# Fitting a nanobody to a DUF1905 protein

How can a nanobody grip a surface that mixes aromatic rings with exposed polar backbone? The rings offer nonpolar contact, while backbone groups give up water when buried and need replacement hydrogen bonds. This is the problem posed by a DUF1905 domain-containing protein from Agreia bicolorata. All structures here are predictions, and each verdict on binding is calculated from them, not measured.

Target: MKPVIFDAQLYSLPSTNAWVFVSLPLDASDEIRERTSVPRPGFGSVYVTATIGSTTWTTSIFPESGGGPYVLPVKKTVRSAEGIAVGDTATVTVEIDLSRY

Starting nanobody: QVQLQESGGGLVQAGGSLRLSCAASGSDILIINAGWYRQAPGKEREFVAAIDLYGSTNYADSVKGRFTISRDNAKNTVYLQMNSLKPEDTAVYYCAVQIYENATKIYWGQGTQVTVSS

In silico complex, binder last:
Amino acid sequence: MKPVIFDAQLYSLPSTNAWVFVSLPLDASDEIRERTSVPRPGFGSVYVTATIGSTTWTTSIFPESGGGPYVLPVKKTVRSAEGIAVGDTATVTVEIDLSRY
Amino acid sequence: QVQLQESGGGLVQAGGSLRLSCAASGSDILIINAGWYRQAPGKEREFVAAIDLYGSTNYADSVKGRFTISRDNAKNTVYLQMNSLKPEDTAVYYCAVQIYENATKIYWGQGTQVTVSS
Repeated sequence: MKPVIFDAQLYSLPSTNAWVFVSLPLDASDEIRERTSVPRPGFGSVYVTATIGSTTWTTSIFPESGGGPYVLPVKKTVRSAEGIAVGDTATVTVEIDLSRY
Repeated sequence: QVQLQESGGGLVQAGGSLRLSCAASGSDILIINAGWYRQAPGKEREFVAAIDLYGSTNYADSVKGRFTISRDNAKNTVYLQMNSLKPEDTAVYYCAVQIYENATKIYWGQGTQVTVSS
């Protein structure tokens, strides 16, 4: 799968202000969901390599129930390294090794 | 580091109820996803129930209407309420969680035995 490159605003969930995420585009999320639909243990999460600015890290993206966009956690170490916070817009690159699925 | 403590298993008669708990301990614990799996002797581990960061739930067909997964984020604890238990529910039950700061890993409990006698 080609890398997914998008701009997204950092946000926190109402239930946990420490959790900061971006949402993937819905069209990319639909393609990822289709191409990773093989039954497997877990919560439907997909392992990814993410890049913001000069920081690249490994994490997972998580599905929303009902087939919405995947969400990508933007952990504190990444936010500190890039000087970004809730409310900021970042350019995000997500890469998936589909051979794992 | 994250440690999971499961509790609430035991022996119960068919038609009875049990409530399993899975408490996560460690520094900076933020549970994104949680769930329960079970494994009967000689069988593969199978999915039972899951709850996501939004509180949305999903269940295996064999337990729908009988089991309820829930979570208490203040206590970092996940629950499985098991009602109308059947002998077929006999298994070791494992909780599993994904944590925000280490989202590439699923943490598994050591398991708790549930035995349903007829």

Numbering is sequential along each chain, rather than by an antibody scheme. Mutations are always in the binder, and each variant is compared with the current lead, initially the starting nanobody.

## Across the three binding loops

Problem. In CDR2, Tyr54 touches and hydrogen-bonds to target Glu64. In CDR3, Ala103 touches target Phe62 and bonds through its backbone to target Ser60. What do Tyr54His and Ala103Leu do?

Solution. The modelled interface improves greatly, making this the current lead. His54 touches Glu64 without the hydrogen bond. Leu103 keeps its backbone bond and lies against target Ser60 and Pro73. Added nonpolar burial may help, though neither mutation is tested alone.

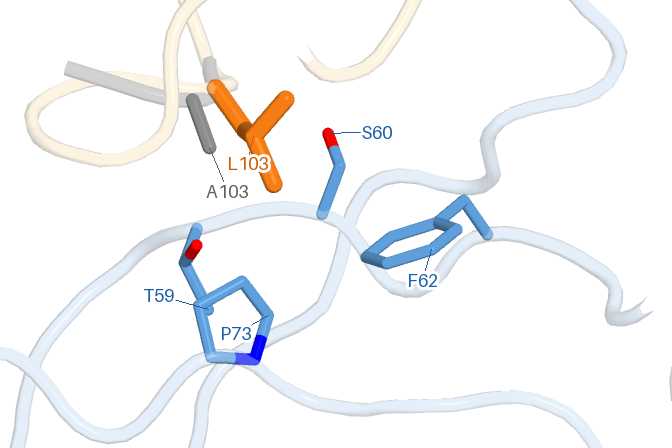
Ala103Leu near target Ser60, Phe62 and Pro73, with the old side chain gray, the new one orange and target residues blue. Each close-up shows one of several predicted models, with close polar atoms joined by dashes; the text goes by what most predictions agree on, which may be fewer bonds.

Problem. Gln98 touches target Phe43 and hydrogen-bonds to target Ser45, while Leu103 meets target Ser60 and Pro73. How do Gln98Glu and Leu103Pro fare?

Solution. The pair is predicted to be neutral and is not kept. Glu98 preserves glutamine's contacts and adds target Phe62. Pro103 retains the Ser60 backbone bond and now touches target Thr59 and Phe62, so gains and losses probably balance.

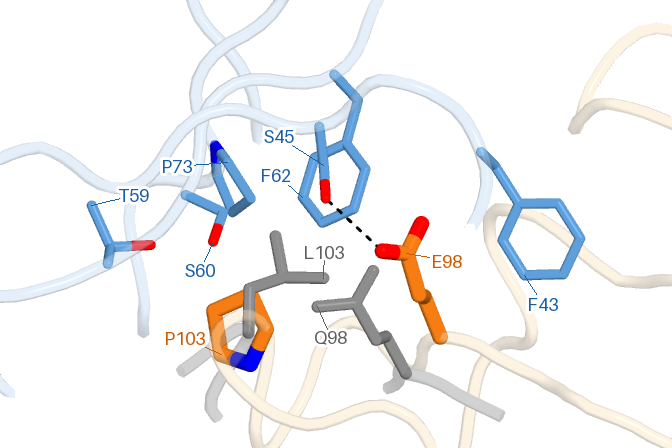
Leu103Pro and Gln98Glu with target Phe43, Ser45, Ser60 and Phe62.

Problem. Asn33 in CDR1 rests against target Phe43, and Ser56 in CDR2 only grazes target Ser65. What follows from Asn33Ile and Ser56Asn?

Solution. The variant is predicted to bind more tightly and becomes the current lead. Ile33 touches target Phe43 and Ser45. Asn56 hydrogen-bonds to the backbone of target Pro63, Glu64 and Gly66, and His54 gains a bond to the Pro63 backbone. The longer amide plausibly reaches loop atoms that serine cannot.

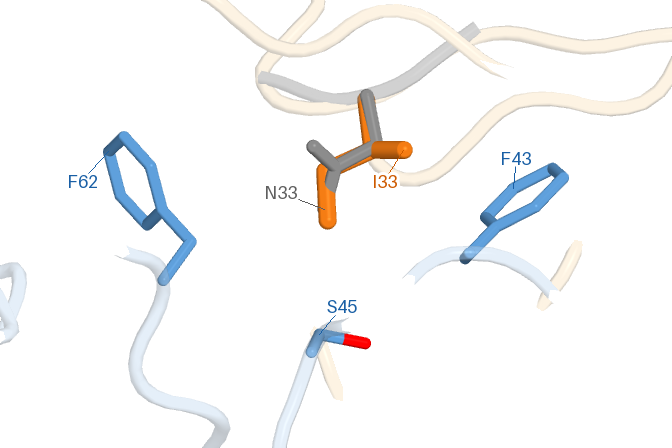
Asn33Ile beside target Phe43, Ser45 and Phe62.

Problem. Ile33 contacts target Phe43 and Ser45, while Ile106 hardly reaches target Tyr47. What is the effect of Ile33Asn with Ile106Thr?

Solution. The change is computed to be favorable, and both mutations enter the current lead. Asn33 keeps the Phe43 contact and hydrogen-bonds to Ser45, while Thr106 has no lasting target contact. Pairing the serine hydroxyl may help, as may making a little-used position polar.

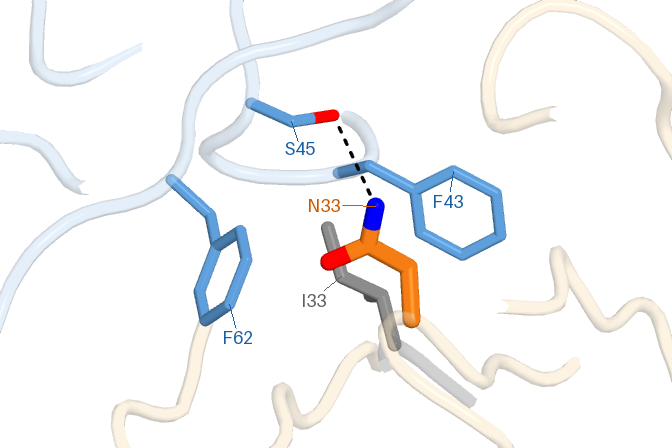
Ile33Asn beside target Phe43, Ser45 and Phe62.

## CDR2 and the target's Pro63 to Gly66 loop

Problem. His54 touches target Phe62, Glu64, Ser65 and Val71 and bonds to the target's Pro63 backbone. Asn56 bonds to the same loop. What happens with His54Tyr and Asn56Ser?

Solution. The variant is predicted to bind much more weakly and is dropped. Tyr54 still touches Phe62, Glu64 and Val71 but lacks the Pro63 bond, and Ser56 disengages. Binder Asn58 also loses its bond to the target's Arg40 backbone. Unpaired backbone is a likely cost.

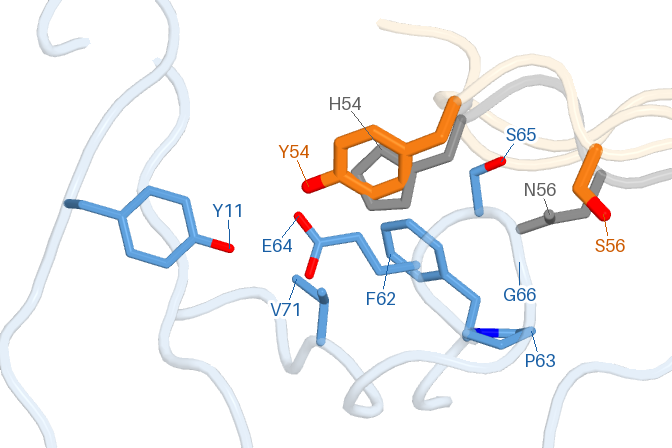
His54Tyr and Asn56Ser along target Phe62 through Gly66 and Val71.

Problem. Ile29 only brushes target Trp19, and His54 holds the target loop. How does Ile29Phe with His54Tyr compare?

Solution. It is predicted to be neutral, so the current lead stays. Phe29 remains peripheral, Tyr54 touches target Phe62 and Glu64, and Asn56 loses its bonds to target Glu64 and Gly66. Tyrosine thus seems tolerable, which points to Asn56Ser in the preceding variant, unless Phe29 compensates here.

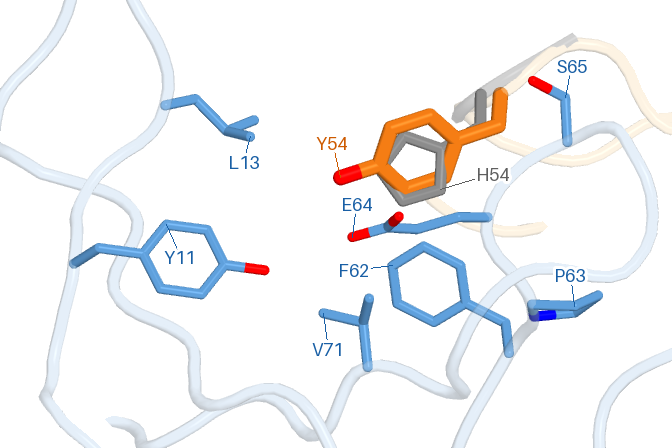
His54Tyr near target Phe62, Pro63, Glu64 and Val71.

Problem. Ile29 again starts at the edge of target Trp19, and His54 against target Phe62 and Val71. What about Ile29Val and His54Val?

Solution. The modelled interface deteriorates sharply, and the variant is discarded. Val29 stays marginal, while Val54 touches only target Glu64 and Ser65. Asn56 loses the same bonds as with tyrosine, and Leu103 loses its bond to target Ser60. Valine may be too short to reach Phe62.

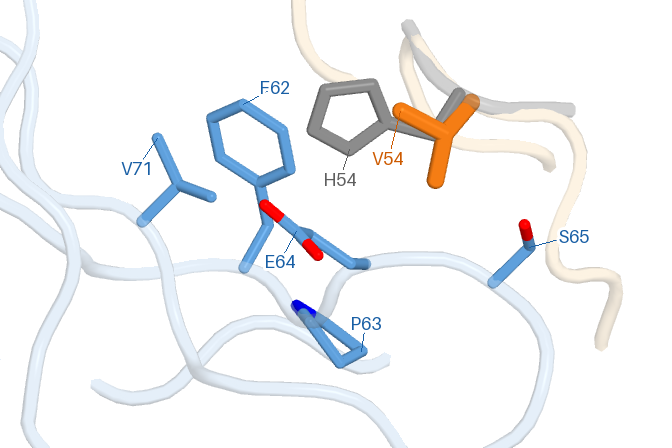
His54Val near target Phe62, Glu64, Ser65 and Val71.

## The target strand from Thr58 to Phe62 and its adjoining loop

Problem. Asp52 makes glancing contact with target Phe62 and Pro63. Thr104 lies against target Tyr47, Thr58 and Thr59. What do Asp52Gly and Thr104Ser bring?

Solution. They are computed to be strongly unfavorable and are rejected. Ser104 gains hydrogen bonds to Thr59 and target Ser60 but leaves Thr58. Gly52 has no steady partner, and His54 loses target Phe62, Val71 and the Pro63 bond. Glycine may loosen CDR2 more than the new bonds can repay.

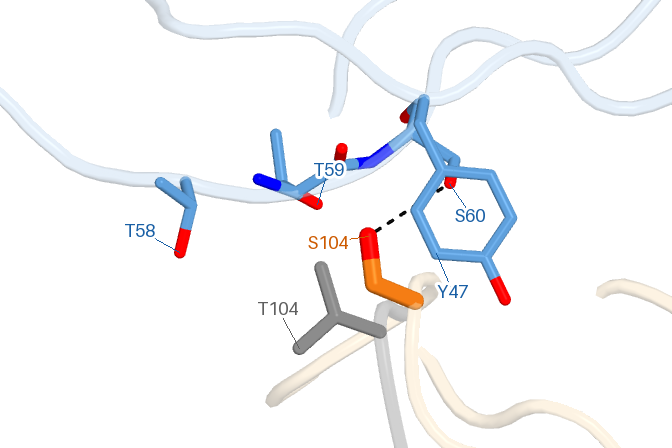
Thr104Ser with target Tyr47, Thr58, Thr59 and Ser60.

Problem. His54 and Asn56 both hydrogen-bond to the backbone around target Pro63. How do His54Leu and Asn56Arg perform?

Solution. This variant is far inferior by the score and is set aside. Leu54 touches target Phe62 and Glu64, and Arg56 touches Pro63, but neither bonds to the loop. Leucine has no polar side-chain atoms, and arginine is probably too long to take asparagine's place.

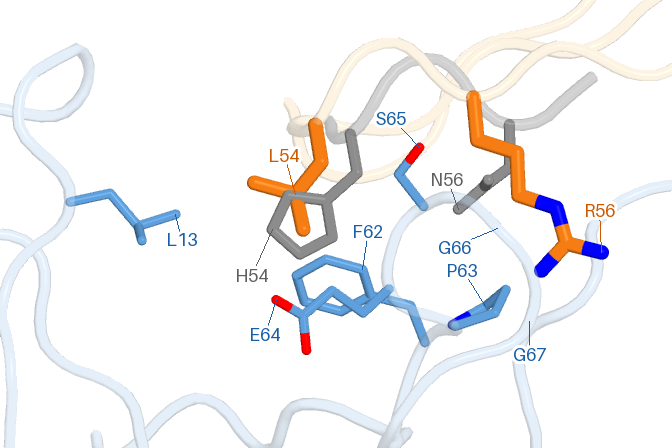
His54Leu and Asn56Arg along target Phe62 through Gly67.

Problem. His54 bonds to target Pro63, while Leu103 bonds to target Ser60 and touches target Phe62 and Pro73. What results from His54Phe and Leu103Pro?

Solution. The pair is predicted to be deleterious and is not kept. Phe54 retains broad contact, trading the Pro63 bond for one from its backbone to target Ser65, while Asn56 loses its bonds to target Glu64 and Gly66. Pro103 touches only target Thr59. Proline kept the Ser60 bond in its earlier, neutral variant, so its effect may depend on context.

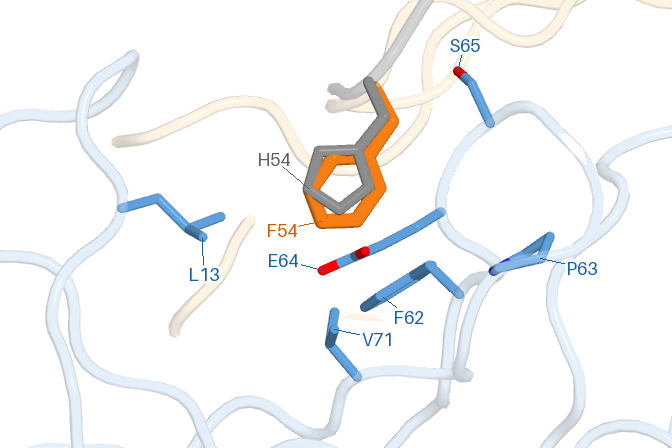
His54Phe near target Phe62, Pro63, Ser65 and Val71.

## Around target Phe43

Problem. Asn33 touches target Phe43 and bonds to target Ser45. Glu101 skims target Lys75. What do Asn33Ile and Glu101Leu do?

Solution. They are predicted to be highly deleterious, and the current lead stands. No reliable binding pose emerges, so contacts cannot explain the result. An earlier lead tolerated Ile33, which casts suspicion on the combination or on losing a negative charge near Lys75.

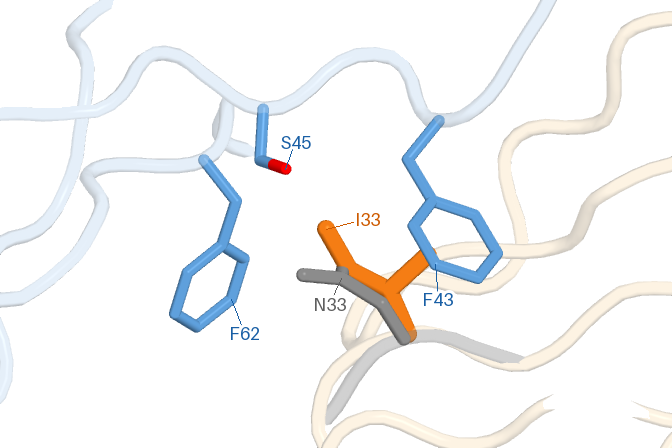
Asn33Ile, laid onto the current lead's pose, with target Phe43, Ser45 and Phe62.

Problem. Gly35 and Ala96 each lie just within reach of target Phe43. How do Gly35Tyr and Ala96Gly fare?

Solution. The variant is predicted to bind far more weakly and is dropped. Tyr35 meets target Gly42, while Gly96 has no stable contact. Binder Phe47 loses Gly42, Ile32 loses target Phe21, and His54 loses target Phe62. The added ring may crowd the target loop and displace existing contacts.

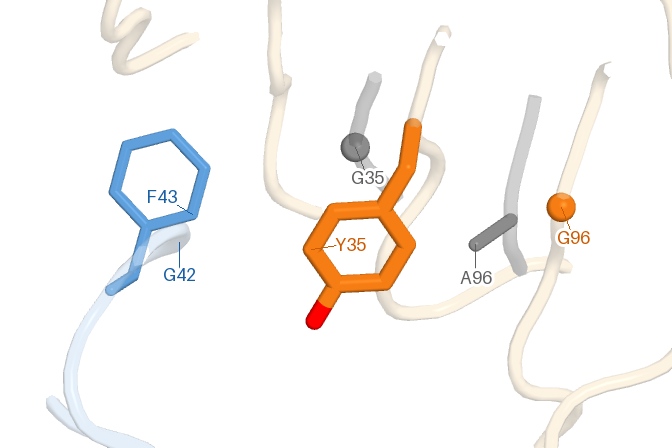
Gly35Tyr and Ala96Gly beside target Gly42 and Phe43.

## The aromatic patch and its edges

Problem. Ile32 touches target Phe21 and Phe62, and Thr104 touches target Tyr47, Thr58 and Thr59. What follows from Ile32Arg and Thr104Leu?

Solution. The modelled interface deteriorates greatly, and neither mutation is kept. The binder repositions, with Arg32 leaving Phe21 and bonding to the target's Pro63 backbone, and Leu104 moving to target Ser45 and Phe62. Asn33 loses its Ser45 bond. Both side chains are larger and differ in polarity from those replaced, so either could upset the fit.

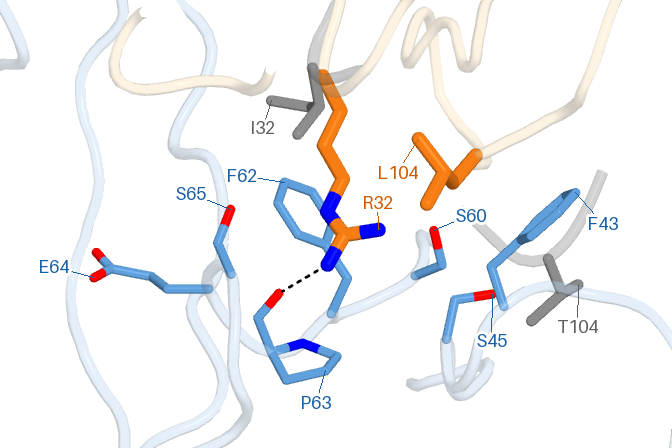
Thr104Leu and Ile32Arg, with the old binder laid onto the new pose, near target Ser45, Ser60, Phe62 and Pro63.

Problem. Gln98 rests on target Phe43, and Glu101 just reaches target Lys75. What is the effect of Gln98Pro and Glu101Asp?

Solution. It is computed to be very unfavorable, leaving the current lead unchanged. The binder again sits differently. Pro98 touches target Gly42, Phe43 and Phe62, while Asp101 drifts toward target Thr58 and Thr59. Proline's restricted backbone may reshape CDR3, although aspartate could contribute.

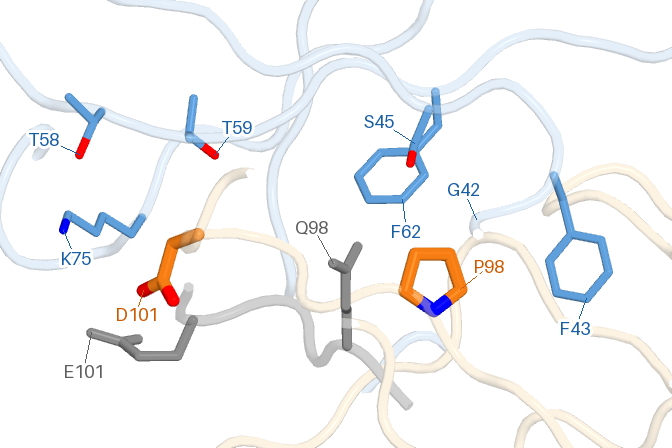
Gln98Pro and Glu101Asp with target Phe43, Thr58, Thr59, Phe62 and Lys75.

Problem. Tyr100 touches target Trp19, Val20, Phe21, Pro73 and Lys75, and hydrogen-bonds to target Arg79 and the backbone of target Val20 and Val74. Asn56 bonds to the target's Pro63 loop. What happens with Asn56His and Tyr100Leu?

Solution. The variant is predicted to bind much more weakly and is rejected. Leu100 keeps nonpolar contacts, including Trp19, Phe21 and Pro73, but none of the hydrogen bonds. His56 only grazes target Gly66. Both positions lose their polar anchoring, and either loss could be costly.

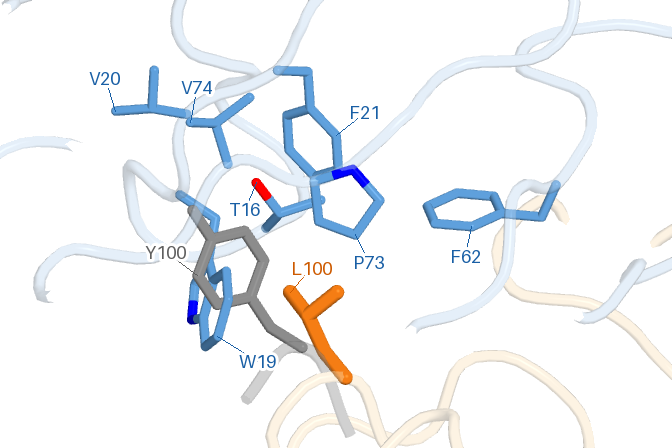
Tyr100Leu among target Trp19, Val20, Phe21, Pro73 and Val74.

## CDR2 between the target loops

Problem. Asp52 lightly touches target Phe62 and Pro63. Asn58 hydrogen-bonds to the backbone of target Arg40 and Gly42. How do Asp52Tyr and Asn58Val compare?

Solution. They are markedly inferior by the score and are discarded. Tyr52 contacts Pro63, but Val58 disengages, lacking an amide to pair with backbone. His54 loses Phe62 and its Pro63 bond, as with Gly52, suggesting that Asp52 helps position CDR2.

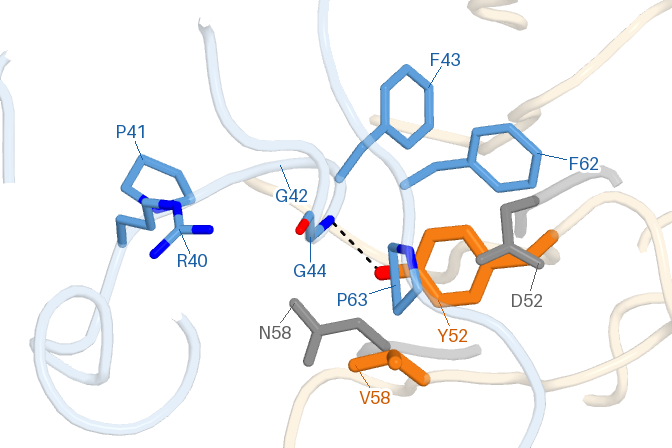
Asp52Tyr and Asn58Val with target Arg40, Gly42, Phe62 and Pro63.

## The whole interface

The best design carries Tyr54His, Ser56Asn, Ala103Leu and Ile106Thr, with position 33 back to asparagine. Its interface is modelled with confidence, and it is predicted to bind far more tightly than the start.

Final nanobody: QVQLQESGGGLVQAGGSLRLSCAASGSDILIINAGWYRQAPGKEREFVAAIDLHGNTNYADSVKGRFTISRDNAKNTVYLQMNSLKPEDTAVYYCAVQIYENLTKTYWGQGTQVTVSS

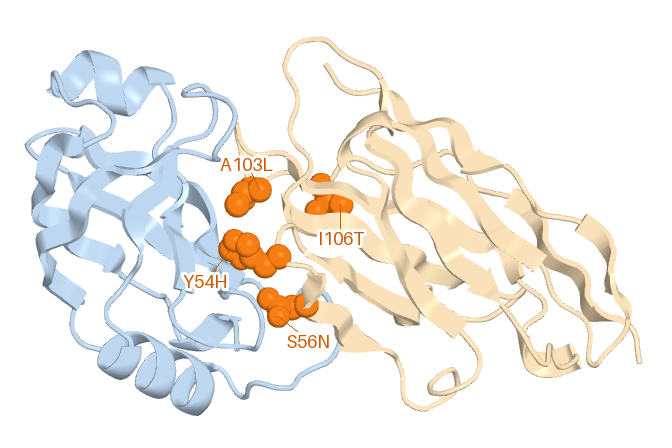
The final complex, with the target pale blue, the binder pale orange and side chains that differ from the start as orange spheres.

The predictions favor nonpolar cover for the target's rings, combined with compact polar partners for its loops. Because mutations come in pairs, individual preferences remain inferences. Binder Tyr100 supplies both a ring and hydrogen bonding near target Trp19 and Phe21. Ile32 and Leu103 provide aliphatic contact around target Phe62, and small Thr104 fits beside target Tyr47.

For polar partners, the models favor asparagine at binder position 56 for the target's Pro63 loop, at 58 for the backbone of target Arg40 and Gly42, and at 33 for target Ser45. Position 54 appears to want a ring, with histidine preferred and tyrosine tolerable in one setting.

The predictions argue against replacing those amides, putting aliphatic side chains at binder positions 54 or 100, or adding bulk at 32, 35 or 104. They also disfavor proline at 98 and changes to Asp52 or Glu101, which may matter despite scarcely touching the target.